# Tuning a minibinder against a bacterial MnmC-like protein

The target is a bacterial MnmC-like methyltransferase domain-containing protein: MKRVIEKTDDGSATLFVPELNEHYHSTKGARTESQHIFINMGLKASAAPSPHILEIGFGTGLNAWLTLEEAERSGRNVHYTGLEPYPLEWQMVEQLGYIEQPAAIDLFRAIHTSPWEEEISFTPHFTLCKVQADVNEWITQRSHSPLSIIHSPLSFDVIYFDAFAPEKQPEMWSQELFNRLYVLLNEGGILTTYCAKGVIRRMLQAAGFIVERLPGPPGGKREILRARKLKQNQPPILIQ

The starting design is a 76-residue minibinder: DDDDDRDRDRRRRDERRLRRRIAALAAIIPFLQPLARNAKDPDQRERYRAYIRALRRQLRRARRELRRRRRRDRDH

Structure prediction before any mutation:
């Protein structure tokens, strides 16, 4: 089966399958959208010196790759935990053509094919642990288990919330989950998502977040949400 | 007999994990080599070089372990 890769103006690609006379839904703007929502509005807005990131919906690994690039650019050490109940096969991800440089392609392939449930430092500033789990089960398990032996961080600084739309996966957009995610974030923690629906904003507010409606990426959604866990005021450490 | 089958399946899964880890570590070095060569800050250049050296040591250990497991499987 022959595949044709087409490149767009913003560096994203589409995949055409001539045998089926079908275009995959374009990844046009996918890189631009992810860079905006998760890197520019998420990771770059975090003041954490060594951010711990939780991604809900590892998917194609694009957000993880963009995070690796930013970590090496900024020099901040990033620990990345990617949750995914249904991993994509590399052969499917490869057809999207997100990565063009040969050595980068080989590393991106290794990110997908590397063992799950293991920490791997893919670069000096980027450590990844892929976890094959449903977030609702995973977060409940952490609450009931004294798992000092868990391979993941106890808390996080940034959450990339990249689940399918609320209409398709309403169980992923529940008040209970957002409440638990609030607890999981450190003070000053950040959650970003593409979905700016009023009901989602209100759920985030009810969980305790201060919610910002931010401009969406060029050519994409008009707005996105950034949810912040406020730093609590603490008295200064007294000098003795 | 059933215990032998379970043990064989576990060893096969463990070997696949080790091979995948080896492949992942091996893919890192070509990505970092140009960063090390082109780094203008001597301290950053040395960090990349030291990281690559540590990675090569990890790879040698992992590859020896894989060979040891394959010999054990042939003997049994």

The site on the target combines a largely hydrophobic helical patch (W65, L68, A104, L107), a strand running from I120 to T123, and loops bearing P115, W116, E118, P124 and H125. From the binder's first helix, R17, R20 and R21 meet target P115 to E118, while A27, I28, F31 and L32 cover the patch and the end of the strand. From its second helix, Y48 and Y51 rest on target P124, and Y48 hydrogen-bonds to target E72.

All structures and binding effects here are computed predictions rather than laboratory measurements. Each trial alters the current lead, initially the starting design, and is judged against it.

## Trial 1: R21I+L32T

Bearing R21I+L32T, the binder is predicted to bind the target much less strongly. Binder R21 forms a salt bridge with target E118, whereas the uncharged I21 packs against target P115. Binder L32 lies against target T123 and P124, but the smaller, more polar T32 only grazes F122 and P124. Either loss could explain the drop, and neither swap is kept.

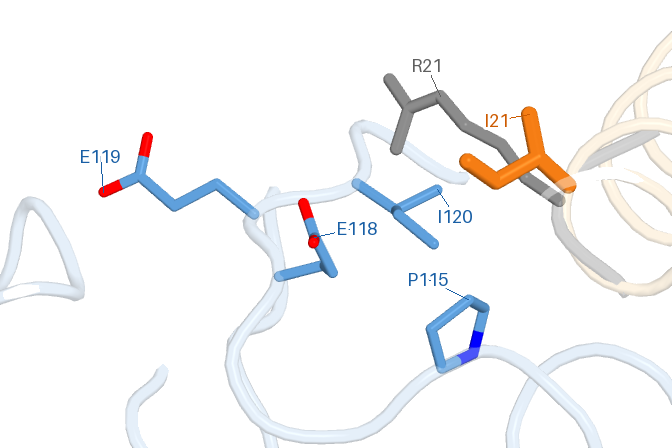
R21I beside target P115, E118, E119 and I120, with the old side chain gray, the new one orange and target residues blue. Here and below, any dashes link polar atoms that lie close in one sampled model; the text goes by what most predictions agree on, which may be fewer bonds.

## Trial 2: R17K

The R17K swap is neutral with respect to predicted affinity. Binder R17 forms a salt bridge with target E118, packs against it and hydrogen-bonds to the backbone of target W116. Lysine preserves only the salt bridge, which suggests that positive charge supplies much of this position's value. The current lead retains R17.

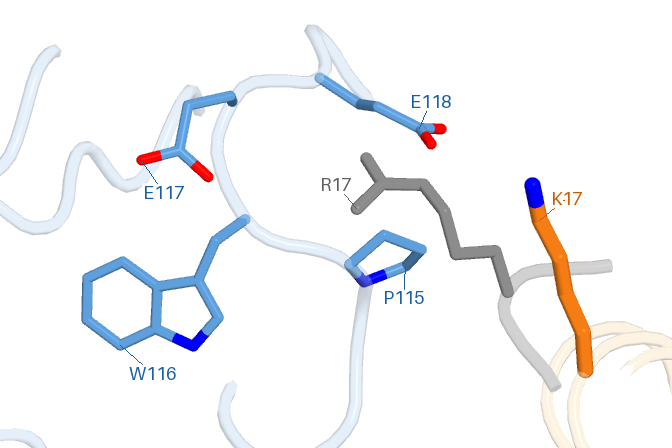
R17K with target P115, W116, E117 and E118.

## Trial 3: A24G

With A24G, the binder's modelled affinity holds steady. Binder A24 sits lightly against target A110, S114, I120 and F122, and glycine brushes only A110. The methyl group appears to contribute little, but removing it brings no advantage, so A24 stays.

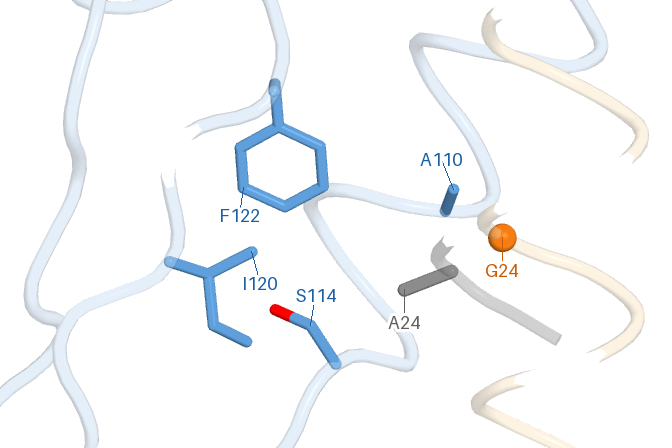
A24G with target A110, S114, I120 and F122.

## Trial 4: I28L+P30R

Compared with the current lead, the binder carrying I28L+P30R shows a large loss of predicted affinity. Binder I28 nestles against target L107 and F122, while P30 just reaches target A103. The variant has no reliably modelled bound position, so its contacts cannot be read. Leucine's different branching may fit poorly, or arginine may disturb the helix's approach. Both swaps are dropped.

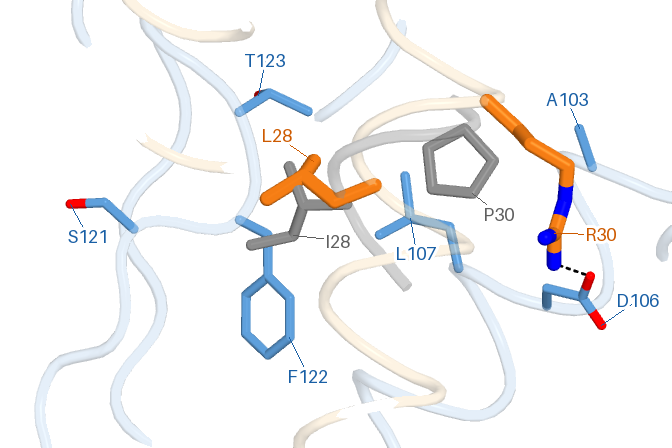
I28L+P30R with target A103, D106, L107, S121, F122 and T123.

## Trial 5: A24Q+I28L

As far as predicted binding goes, A24Q+I28L is strongly detrimental. Again the binder cannot be placed on the target with confidence. I28L is common to this trial and the previous one, casting suspicion on leucine against target L107 and F122. It is not tested alone, however, and glutamine could also crowd the space between binder position 24 and target A110, S114, I120 and F122. The current lead is unchanged.

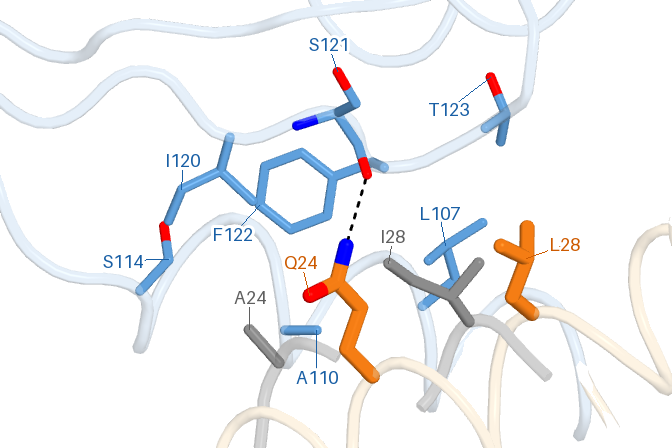
A24Q+I28L with target L107, A110, S114, I120, S121, F122 and T123.

## Trial 6: F31Y+A36I

Bearing F31Y+A36I, the binder is expected to bind more strongly. Binder Y31 packs against the same target residues as phenylalanine: W65, L68, A104, L107 and T123. The patch thus accommodates an aromatic ring with an added hydroxyl. Neither alanine nor isoleucine at binder position 36 makes lasting contact. The contacts do not explain the gain or assign it to one swap, and both pass into the new lead.

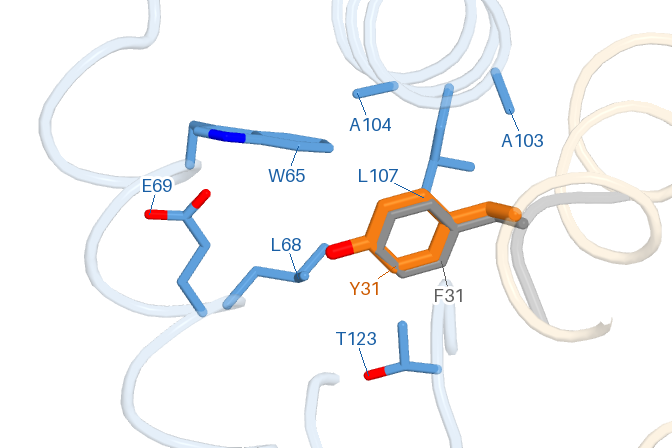
F31Y with target W65, L68, E69, A103, A104, L107 and T123.

## Trial 7: R21L+H76S

The R21L+H76S pair reduces predicted affinity. In the current lead, binder R21 pairs with target E118 and hydrogen-bonds to the backbone of target E119. Leucine trades these for packing against target I120, and binder R17 also loses its bond to target W116. Binder position 76 has no steady contact before or after, so the lost polar interactions are the likelier cause, echoing trial 1. Neither swap is retained.

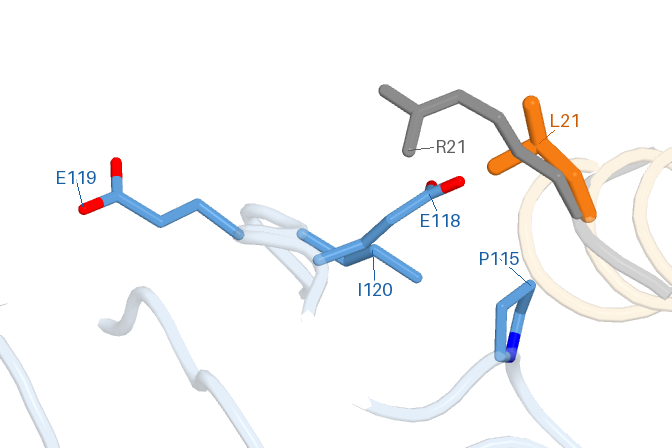
R21L with target P115, E118, E119 and I120.

## Trial 8: R20K+I28Y

When the binder is modified through R20K+I28Y, its computed affinity falls sharply. Binder R20 rests on target P115 and I28 on target F122, but the variant yields no trustworthy bound arrangement. Tyrosine may be too bulky for isoleucine's space, although a contribution from K20 cannot be excluded. The current lead keeps R20 and I28.

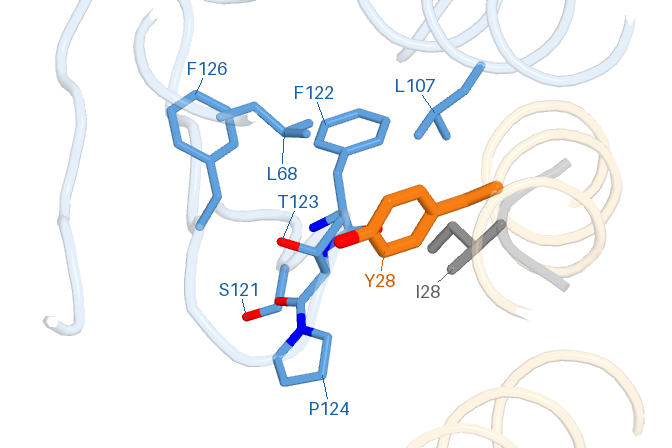
I28Y, with the variant laid onto the earlier design's pose, near target L68, L107, S121, F122, T123, P124 and F126.

## Trial 9: L25E+A27G+P30E+Y51F

Relative to the current lead, the binder carrying L25E+A27G+P30E+Y51F shows a large loss of modelled affinity. Binder position 25 loses its faint contact with target I120, and G27 gives up alanine's packing on target L107. E30, like proline, only skims target A103. F51 loses tyrosine's hydrogen bond to the backbone of target S121 but packs along S121 to P124.

Elsewhere, binder Q44 gains a hydrogen bond to target H125, while R17 loses its packing on target P115 and E118 and its bond to W116. Added negative charge near an acidic surface and a helix-loosening glycine are plausible culprits, but no swap is isolated. All are discarded.

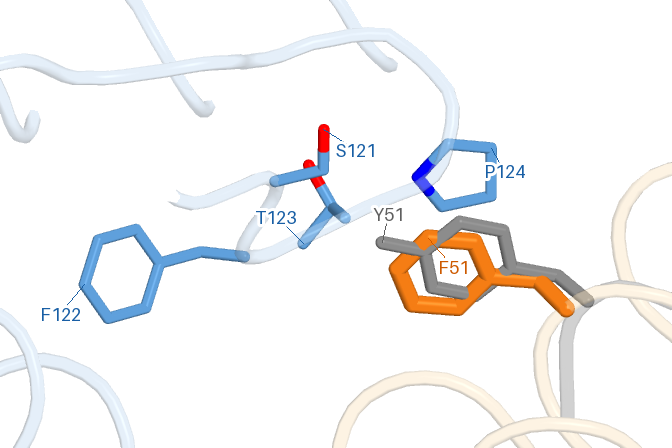
Y51F with target S121, F122, T123 and P124.

## Trial 10: R47L+R63Q

For predicted binding, R47L+R63Q is detrimental. Neither binder arginine has a steady target contact, and Q63 has none either. L47 adds packing on target P124 and binder Q44 bonds to target H125, but binder R21 loses its bond to the target E119 backbone. These changes do not clearly account for the decline, so a new contact alone is no assurance of improvement. Both arginines stay.

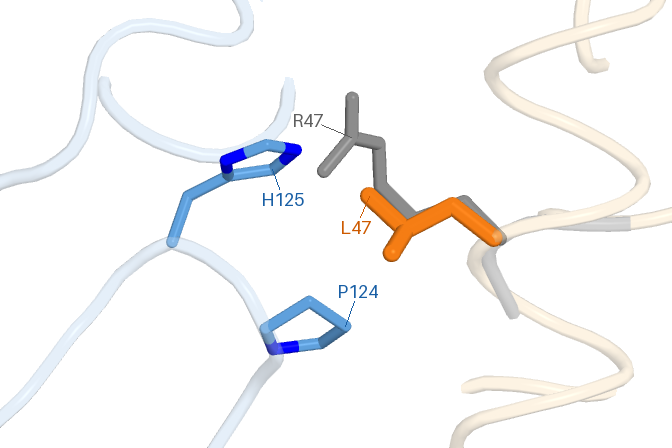
R47L with target P124 and H125.

## Trial 11: A27V

Bearing A27V, the binder is predicted to bind with about the same strength. Binder A27 packs against target L107, and valine extends that contact to target D106. There seems to be room for a somewhat larger side chain, though a nonpolar group may gain little from touching aspartate. The current lead keeps A27.

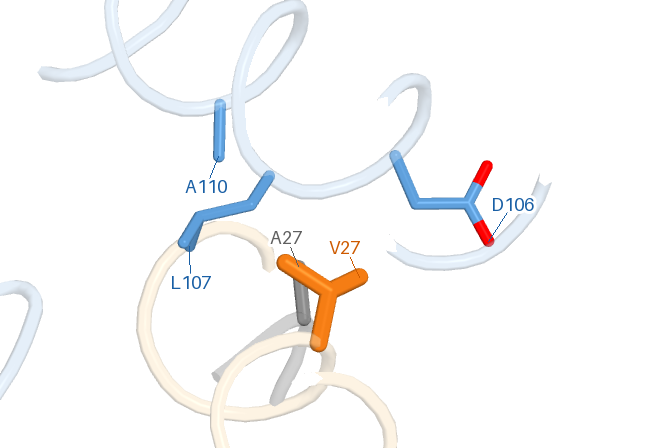
A27V with target D106, L107 and A110.

## Trial 12: P34W

The P34W swap enhances predicted affinity. Binder P34 has no lasting contact with the target, whereas tryptophan's broad ring reaches target Q101. Binder R21 also gains packing on target E118, while R17 loses its packing there and L32 loses its packing on target T123. The gain may come from the added contact at the edge of the site, from removing a proline within the helix, or both. This variant becomes the current lead.

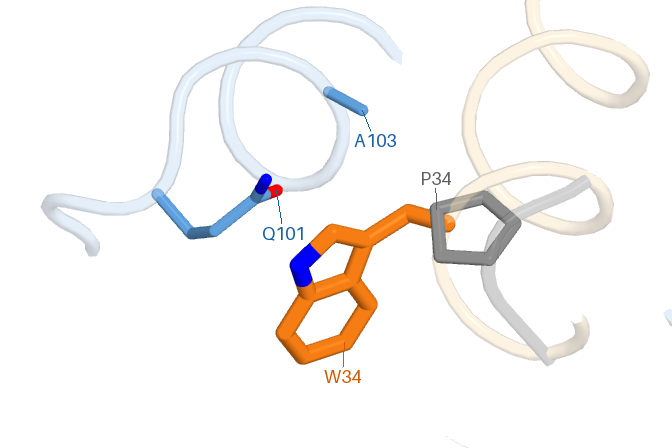
P34W with target Q101 and A103.

## Trial 13: L32I+Q44L+Y51F+A62N

With L32I+Q44L+Y51F+A62N, the binder's computed affinity rises. Binder I32 packs on target T123, where leucine leaned on P124. F51 again exchanges the hydrogen bond to target S121 for broader packing along S121 to P124, so that bond appears dispensable. L44 comes lightly against target H125, which glutamine did not steadily touch, and position 62 remains without steady contact.

Binder R21, A24 and Y31 gain packing on target P115, S114 and A103, respectively, while R21 loses its bond to target E119 and A27 its packing on target L107. A closer overall fit is a reasonable inference, though no single swap can take credit. All four enter the current lead.

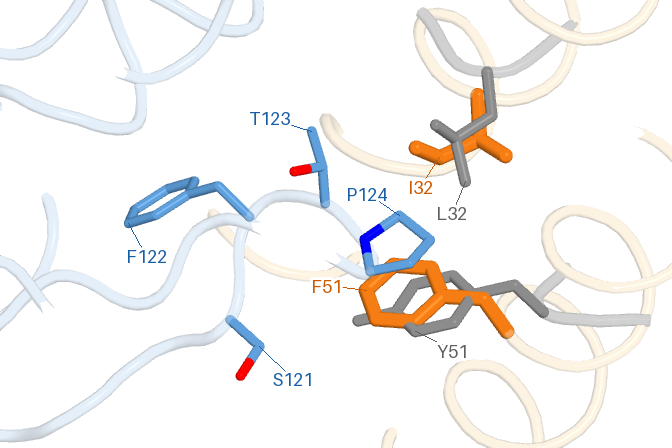
Y51F and L32I with target S121, F122, T123 and P124.

## Trial 14: R47Q

Compared with the current lead, the binder carrying R47Q shows essentially no change in predicted affinity. Binder R47 now grazes target P124 and H125, and glutamine forms a hydrogen bond to H125. At the rim of the site, such a bond may merely replace one with water. R47 is retained.

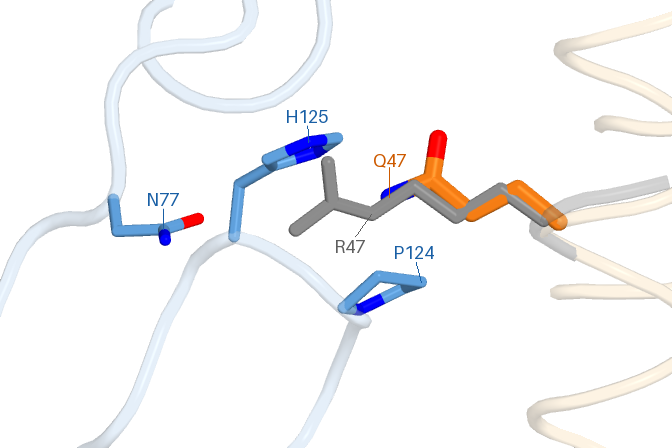
R47Q with target N77, P124 and H125.

## Trial 15: R17F+Y31L

As far as modelled binding goes, R17F+Y31L is strongly detrimental. Binder R17 engages target P115, W116 and E118, and Y31 spans target W65, L68, A103, A104, L107 and T123. With both replaced, no dependable bound structure emerges. Phenylalanine cannot form a salt bridge, and leucine offers less surface than an aromatic ring, so either could be responsible. Neither is carried forward.

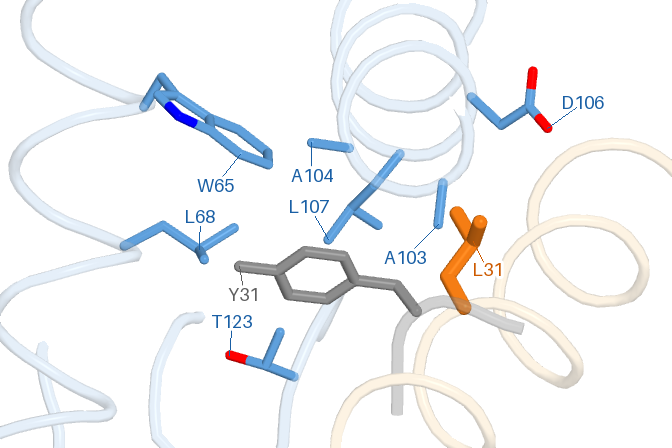
Y31L with target W65, L68, A103, A104, D106, L107 and T123.

## Trial 16: R17M+R47Y

Bearing R17M+R47Y, the binder is expected to bind less strongly. Binder M17 keeps the packing on target P115 but loses the bond to W116 and the salt bridge with E118. Y47 packs against target P124 and H125, while binder F51 loses its packing on target F122. Since lysine at 17 was tolerated, the missing charge is a likely contributor, though Y47 may share the blame. The current lead stands.

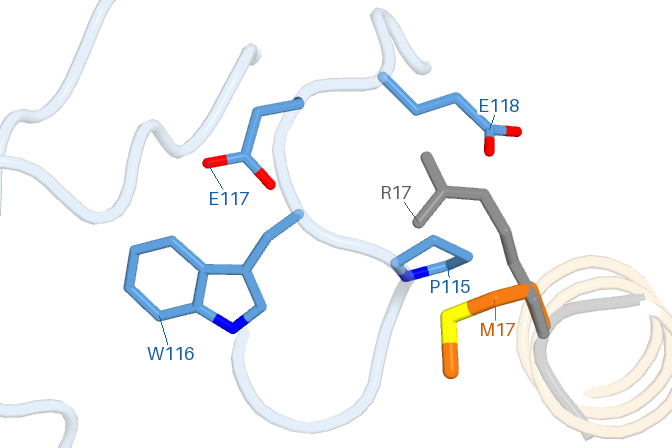
R17M with target P115, W116, E117 and E118.

## Trial 17: R47K+F51W

The R47K+F51W pair reduces predicted affinity. Binder K47 hydrogen-bonds to target H125, as glutamine did. W51 still covers target S121, T123 and P124 but misses F122, which phenylalanine reaches. Binder A24 loses its packing on target S114, and R17 and R21 rearrange their contacts along target E118 to I120. The larger ring may shift the binder's seating, but its effect cannot be separated from that of K47. Both swaps are dropped.

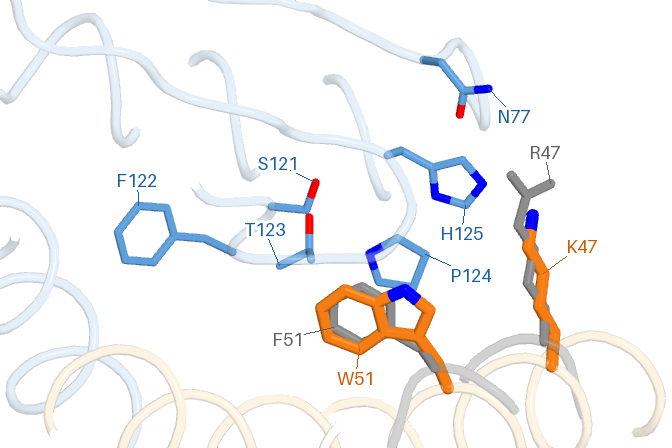
F51W+R47K with target N77, S121, F122, T123, P124 and H125.

## What this target wants from a binder

The best design is the lead from trial 13, carrying F31Y+L32I+P34W+A36I+Q44L+Y51F+A62N. Its interface is modelled with confidence, and it is predicted to bind far more strongly than the starting design.

Its sequence is: DDDDDRDRDRRRRDERRLRRRIAALAAIIPYIQWLIRNAKDPDLRERYRAFIRALRRQLRRNRRELRRRRRRDRDH

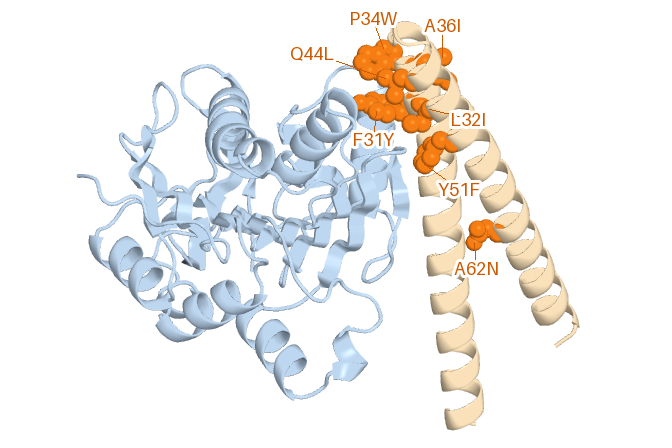
The whole final complex, with the target pale blue, the binder pale orange and side chains that differ from the start as orange spheres.

The predictions favor positive charge at binder positions 17 and 21, facing target E118, with R20 resting on target P115. In the hydrophobic center they favor isoleucine at 28 against target L107 and F122, an aromatic ring at 31 over the patch around target W65 and L68, and a nonpolar residue at 32 against target T123. Small side chains suffice at 24 and 27. Tryptophan at 34, reaching target Q101, is the only swap predicted to help when made alone. On the second helix, the best design has F51 along the target strand and the unvaried Y48 bonded to target E72.

The predictions argue against hydrophobic replacements for binder R17 and R21, leucine or tyrosine at 28, smaller residues at 31 or 32, and tryptophan at 51, although each warning rests on combined swaps. Extra contacts from binder position 47 to target P124 or H125 bring no predicted gain in any variant tried.